Side-chain choices in a nanobody against an ArsR-type helix-turn-helix protein

The starting design is a 124-residue nanobody that sits with its CDR2 and CDR3 loops against a bacterial HTH arsR-type domain-containing protein. All structures here are computed, and whether a change raises or lowers binding is a prediction that no measurement has confirmed.

Target sequence: MIFFLRSLQKQIKRLSAKIEKEKLIVADLPEISLLILDHAKQHGRITIGEIAKLTSISRNTLKEHFRLLIKRELLSLHGSGRGAWYTLK

Starting nanobody: QVKLEESGGGSVQTGGSLRLTCAASGRTSSIYSMGWFRQAPGKEREFVSGIFVKYGVPGYADSVKGRFTISRDNAKNTVDLQMNSLKPEDTAIYYCAAAASRGPLTDAGQYPYWGQGTQVTVSS

This is the structural model for those sequences.
Amino acid sequence: MIFFLRSLQKQIKRLSAKIEKEKLIVADLPEISLLILDHAKQHGRITIGEIAKLTSISRNTLKEHFRLLIKRELLSLHGSGRGAWYTLK
Amino acid sequence: QVKLEESGGGSVQTGGSLRLTCAASGRTSSIYSMGWFRQAPGKEREFVSGIFVKYGVPGYADSVKGRFTISRDNAKNTVDLQMNSLKPEDTAIYYCAAAASRGPLTDAGQYPYWGQGTQVTVSS
């Protein structure tokens, strides 16, 4: 009993630290990048075109934000050109 | 239920400025987005500006981009529309709208909650 409870307490502590580290990774992102990540989480995959329609922000402006999210390894790019889509990494 | 109340409308001359405020009350913690739409006499209601209030991400119709600025105050549950360089074509009733869903800012159909509207008149 005591040994099992200590092991569970260690796992809870590790999970809590991981959650706080993930919050720090996203803390300095622009607000549009946080919106992009939220929609990818809700829908599994997204495209630049879907976000452009959602926000009325130009594709060129959004490309810079998607490039940042790829560079930070928060999104993964799949396909190319008109067939490109993105998922959470 | 969410209730919306617009204020700040009025009459100004071309080139003037007005600031509209939309105050939300009721179950405001569920609001995901708020928008401004306008309707001139004999015309369909059109999107002006909106904001994803959780993230502070604004959007603008092309006709107002660079002249209008939308902002939020989540502590007061308000959204403001600063309208600069006003033109006679901006004359309309301006409506505030709010939604809990993650739909497009520009789609009037995705907003279940609407204010009563406030008149903006821009004279030559």

Residues are numbered sequentially along each chain, not by an antibody scheme. In CDR2, Phe52 rests on the target's Leu35, Leu54 and Thr55, and Val57 on its Glu31, Ile32 and Leu35. The binder's Tyr55 lies against target Leu34, Leu35 and Asp38 and hydrogen-bonds to that aspartate. In CDR1, Tyr32 hydrogen-bonds to target Asp38 and His39. In CDR3, Arg102 forms a salt bridge with target Asp38 and leans on His39 and Gln42, while Leu105 makes a backbone-to-backbone hydrogen bond with target Leu54.

Every replacement is in the nanobody. Each candidate is built on and compared with the current lead, the best design so far.

The first candidate, p.Tyr32Glu/p.Arg102Met, is predicted to bind better than the start. Glu32 has no lasting target contact in place of the tyrosine's hydrogen bonds, and Met102 trades the arginine's contacts for packing on target Leu35. Meanwhile the binder's Lys54 takes over the salt bridge to target Asp38. Adding nonpolar contact while keeping the acid paired may explain the gain, though neither replacement can be credited alone. Both are carried forward.

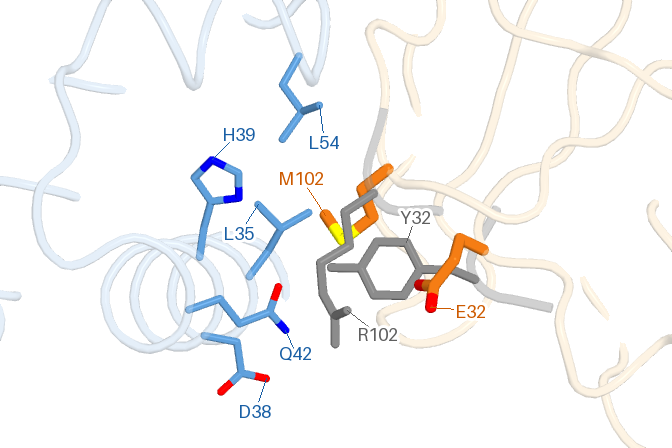
The p.Tyr32Glu/p.Arg102Met sites with target Leu35, Asp38, His39, Gln42 and Leu54, showing old side chains in gray, new ones in orange and target residues in blue. The close-ups each come from a single predicted structure, whose polar contacts are dashed; the description keeps to bonds found in a majority of the models.

With p.Phe52Val/p.Gly103Thr, predicted binding is much weaker. The current lead has Phe52 on target Leu35, Leu54 and Thr55, and Gly103 grazing Leu54, but the candidate cannot be placed reliably. Valine may be too short to cover for the ring, or threonine may crowd the CDR3 loop. Neither is kept.

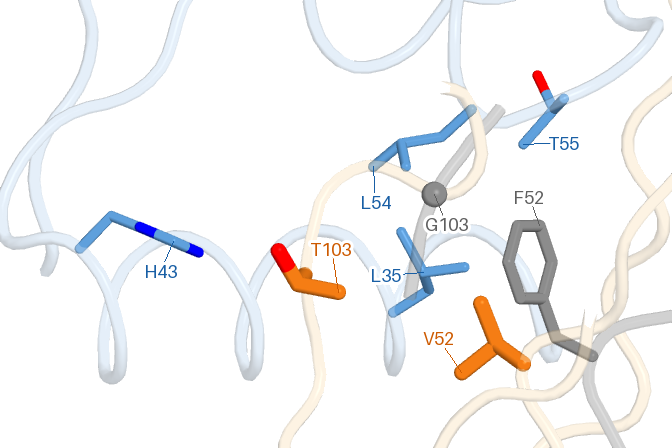
The p.Phe52Val/p.Gly103Thr sites with target Leu35, His43, Leu54 and Thr55.

The pair p.Phe52Tyr/p.Pro104Arg scores far below the current lead and is dropped. Again the pose is uncertain, so the new contacts are unknown. Tyrosine would bring a hydroxyl to a largely nonpolar patch, and arginine would put a positive charge where Pro104 rests on the target's Lys53. Either could be costly.

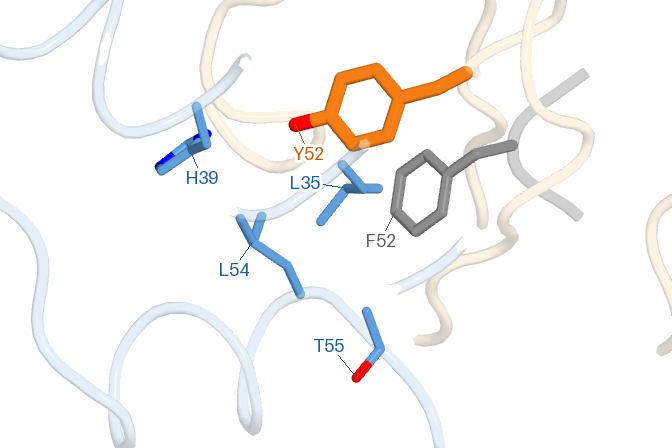
The p.Phe52Tyr replacement with target Leu35, His39, Leu54 and Thr55.

Predicted affinity is much lower for p.Phe52Trp/p.Tyr55Leu, which is also set aside. No trustworthy pose emerges. Tryptophan may be too large for the space Phe52 occupies, and leucine cannot supply the hydrogen bond that Tyr55 makes to target Asp38.

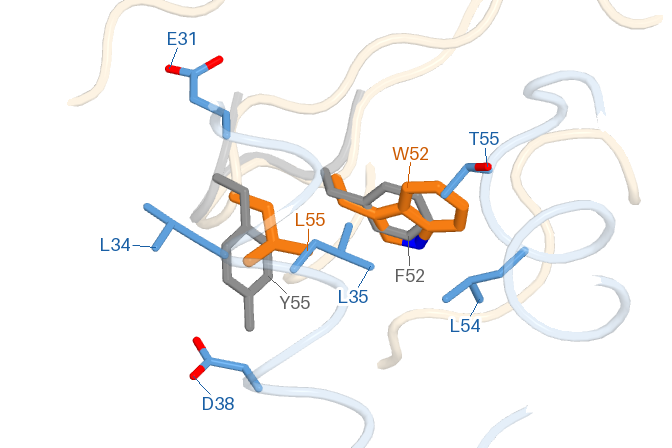
The p.Phe52Trp/p.Tyr55Leu variant laid onto the earlier design's pose, with target Glu31, Leu34, Leu35, Asp38, Leu54 and Thr55.

The candidate p.Val57His/p.Leu105Trp is predicted to bind worse, so the current lead stands. Its placement, too, is doubtful. Histidine is larger and more polar than the valine that fits against target Glu31, Ile32 and Leu35, and a bulky tryptophan might displace the backbone that bonds to target Leu54.

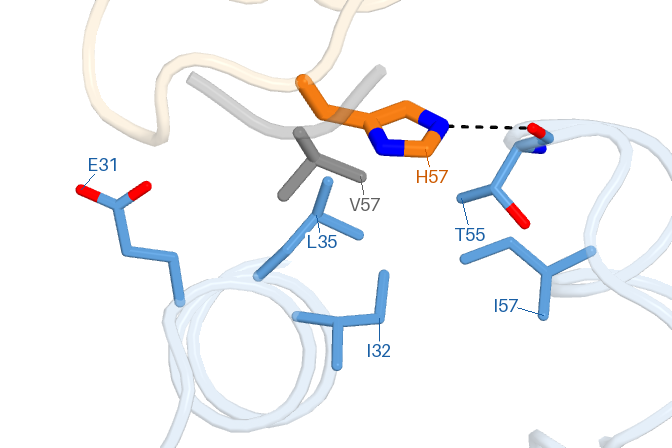
The p.Val57His replacement with target Glu31, Ile32, Leu35, Thr55 and Ile57.

The single replacement p.Gly56Asn is predicted to be harmless but brings no gain, and is not adopted. Asparagine only brushes target Glu31, as glycine does. A backbone hydrogen bond appears between the binder's Tyr60 and target Ser56, with no evident benefit.

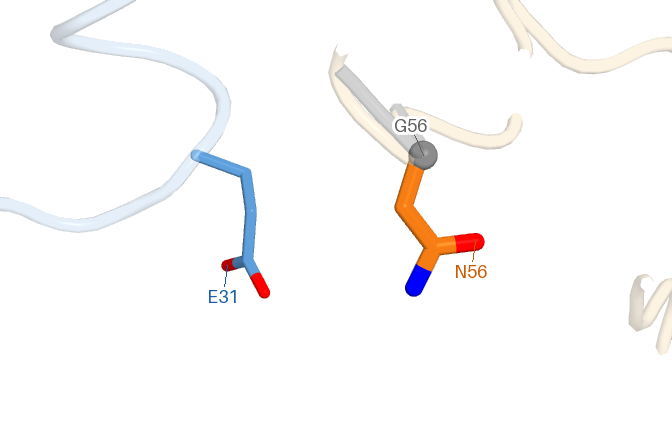
The p.Gly56Asn replacement with target Glu31.

Next, p.Pro58Ala is predicted to be helpful. Proline makes only glancing contact with target Thr55, and alanine just as lightly touches Thr55 and Ile57. The clearer change is next door, where the binder's Val57 now also packs on target Thr55. Proline restricts the backbone, so removing it may let CDR2 settle more closely. Ala58 joins the current lead.

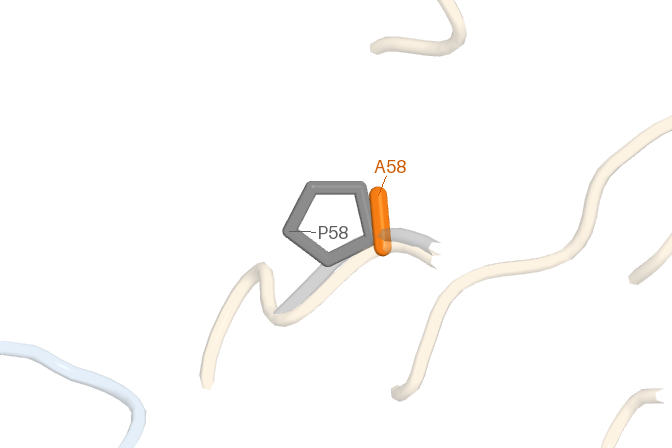
The p.Pro58Ala replacement, with no target residue near enough to be drawn.

For p.Gly103Ala/p.Gln110Ala, predicted binding is about unchanged, and the pair is not kept. Ala103 skims target Leu54 as glycine does, and position 110 has no stable target contact either way. The binder's Pro104 gains packing on target Leu54, but this brings no net advantage.

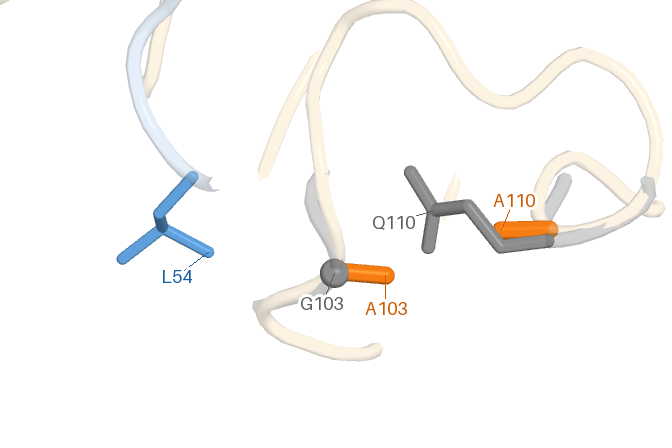
The p.Gly103Ala/p.Gln110Ala sites with target Leu54.

The combination p.Gly103Ala/p.Thr106Ala scores above the current lead and takes its place. Positions 103 and 106 remain in marginal contact with target Leu54 and Ser56 respectively, and Pro104 again gains packing on Leu54. Because the previous candidate shares that gain, the contacts do not explain the improvement. The comparison points toward Ala106, alone or in concert with Ala103, but it is not tested by itself.

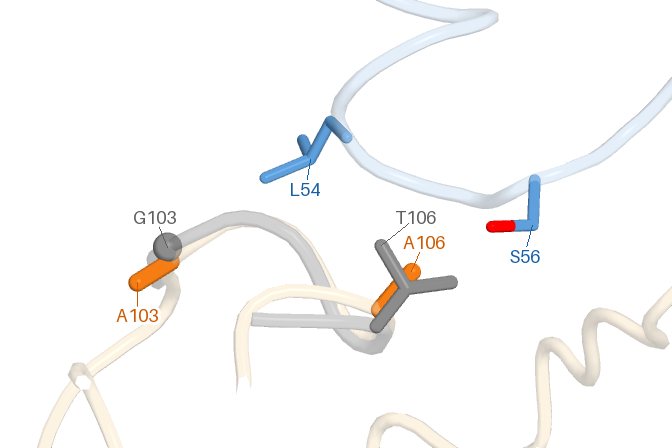
The p.Gly103Ala/p.Thr106Ala sites with target Leu54 and Ser56.

On its own, p.Gln110Ala scores level with the current lead. Neither glutamine nor alanine holds a contact with the target, which probably explains the indifference. Gln110 stays.

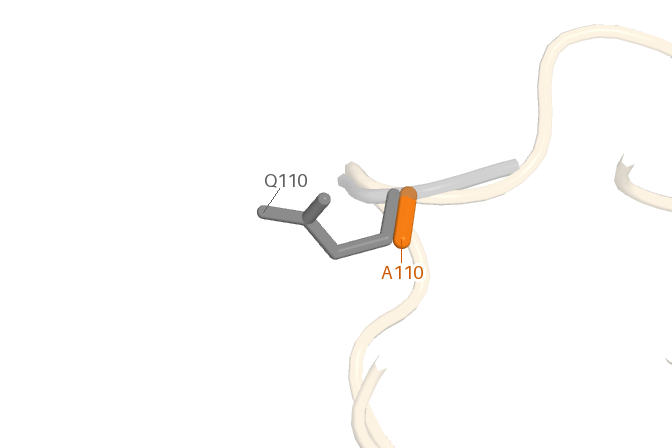
The p.Gln110Ala replacement, with no target residue close enough to show.

The replacement p.Gly59Asn is predicted to be very harmful and is discarded. Glycine lightly touches target Thr55 and Ser56. Asparagine makes a hydrogen bond to Ser56, but the binder's Leu105 loses the packing on target Thr55 that it has in the current lead. There may be little room for a side chain here, so that the new bond comes at the expense of the surrounding fit.

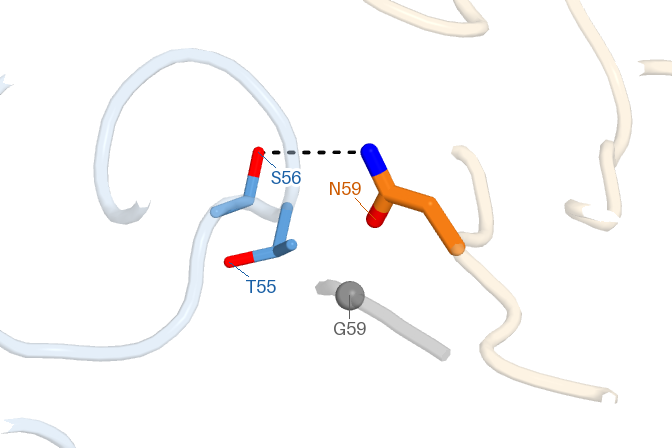
The p.Gly59Asn replacement with target Thr55 and Ser56.

Predicted affinity is far lower with p.Ala58Thr/p.Pro104Leu, and neither is retained. The contacts give no reason: Thr58 grazes target Thr55 and Ile57 like alanine, and Leu104 lies on target Lys53 and Leu54 like proline. Perhaps the proline holds CDR3 in shape, or the branched threonine constrains CDR2.

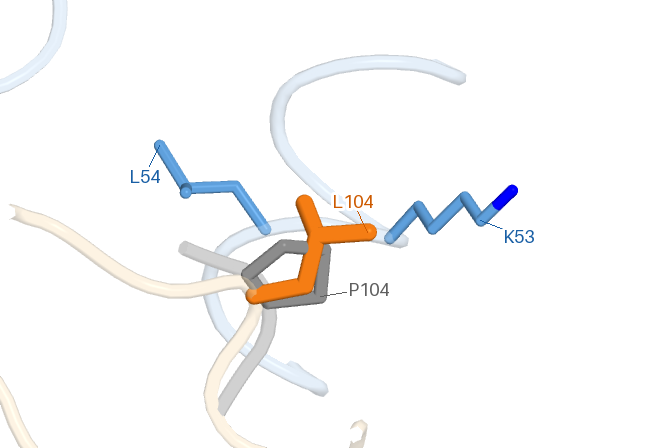
The p.Pro104Leu replacement with target Lys53 and Leu54.

The candidate p.Phe52Pro is predicted to bind much worse, leaving the current lead in place. Where phenylalanine spans target Leu35, Leu54 and Thr55, proline scarcely reaches Leu35, and the binder's Pro104 also loses its packing on target Leu54. This single change shows that position 52 matters in its own right. All four alternatives appear in candidates that score far lower, suggesting a space matched to a phenyl ring, although proline may also distort the backbone.

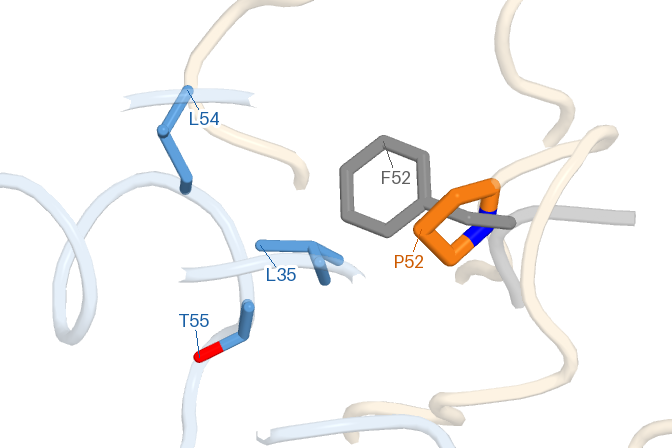
The p.Phe52Pro replacement with target Leu35, Leu54 and Thr55.

With p.Met34Thr/p.Ala99Gln, predicted affinity is essentially the same. Neither position, one in CDR1 and one in CDR3, engages the target steadily before or after, so the added polar groups presumably find no partner there. The pair is not carried forward.

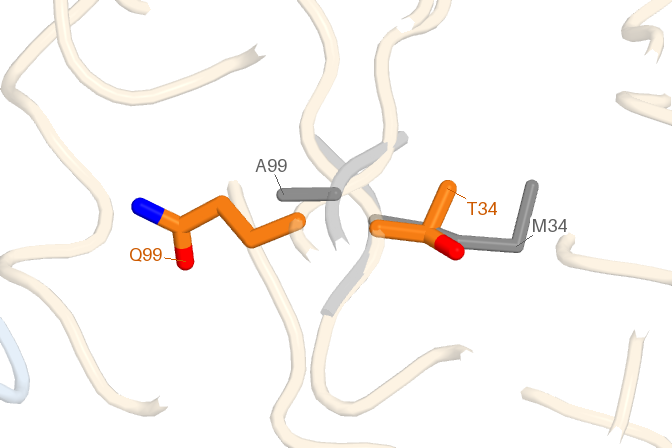
The p.Met34Thr/p.Ala99Gln sites, with no target residue within drawing range.

The pair p.Met34Thr/p.Ala100Leu scores about even with the current lead and is passed over. Thr34 again lacks a persistent target contact, and so does Leu100, like the alanine it replaces. Extra nonpolar bulk seems to offer little without a surface to rest on.

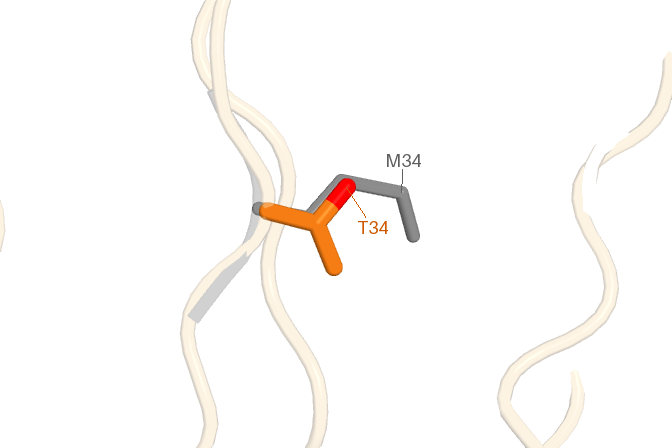
The p.Met34Thr replacement, with no target residue near enough to appear.

The replacement p.Ser101Glu is predicted to be neutral. Although it adjoins the binder's Met102, neither serine nor glutamate keeps hold of the target, and the new charge probably stays in solvent. Ser101 remains.

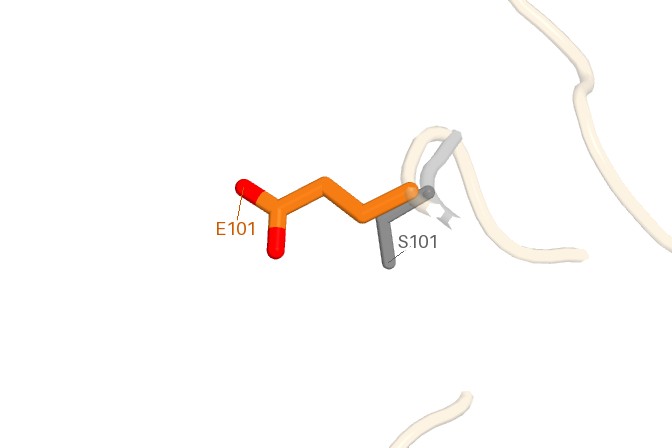
The p.Ser101Glu replacement, with no target residue close enough to be drawn.

For p.Ala108Glu/p.Pro112Asp, predicted binding is neither clearly stronger nor weaker, and the current lead is unchanged. Both CDR3 positions lack steady target contacts before and after, which is probably why two added acids are tolerated.

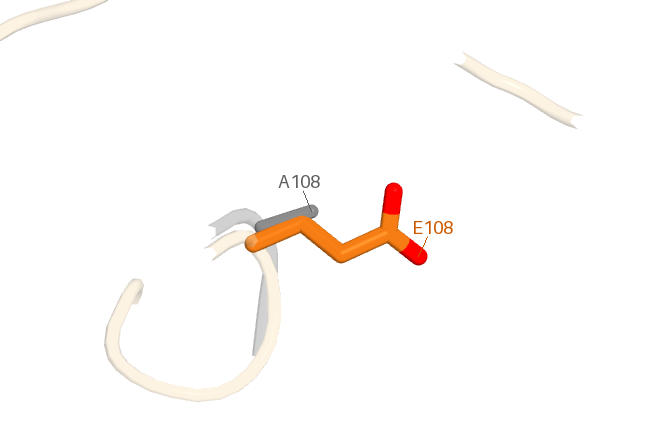
The p.Ala108Glu replacement, with no target residue near enough to show.

The best design overall is therefore p.Tyr32Glu/p.Pro58Ala/p.Arg102Met/p.Gly103Ala/p.Thr106Ala. It is predicted to bind far better than the start, and its interface is modelled with confidence.

Final nanobody: QVKLEESGGGSVQTGGSLRLTCAASGRTSSIESMGWFRQAPGKEREFVSGIFVKYGVAGYADSVKGRFTISRDNAKNTVDLQMNSLKPEDTAIYYCAAAASMAPLADAGQYPYWGQGTQVTVSS

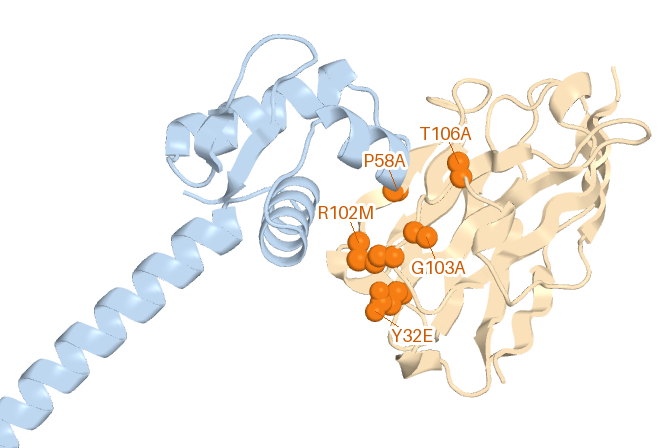
The whole final complex, with the target in pale blue, the binder in pale orange and the side chains that differ from the start as orange spheres.

The predictions favor a binder that covers the target's helical residues Leu35, Leu54 and Thr55 with closely fitting nonpolar side chains. Phenylalanine at binder position 52 spans all three, with a compact valine at 57 and methionine at 102 also meeting Leu35. Target Asp38 is served by a positive charge from Lys54 and a hydrogen bond from Tyr55. In CDR3, Pro104 lies on target Lys53 and Leu54, while Leu105 bonds to the Leu54 backbone and packs on Thr55. The framework's Phe47 rests on target Ser56 in the adjoining loop.

Around these contacts, the predictions favor small residues: alanine at binder position 58, glycine at 59, and alanines at 103 and 106 as a pair. They argue against replacing Phe52 or buying a hydrogen bond at 59 at the cost of packing. Changes at 55, 57, 104 and 105 also look risky, though each is tried only alongside another replacement. Little predicted gain comes from the changes at binder positions 34, 99 to 101, 108, 110 and 112, which make no steady contact with this target.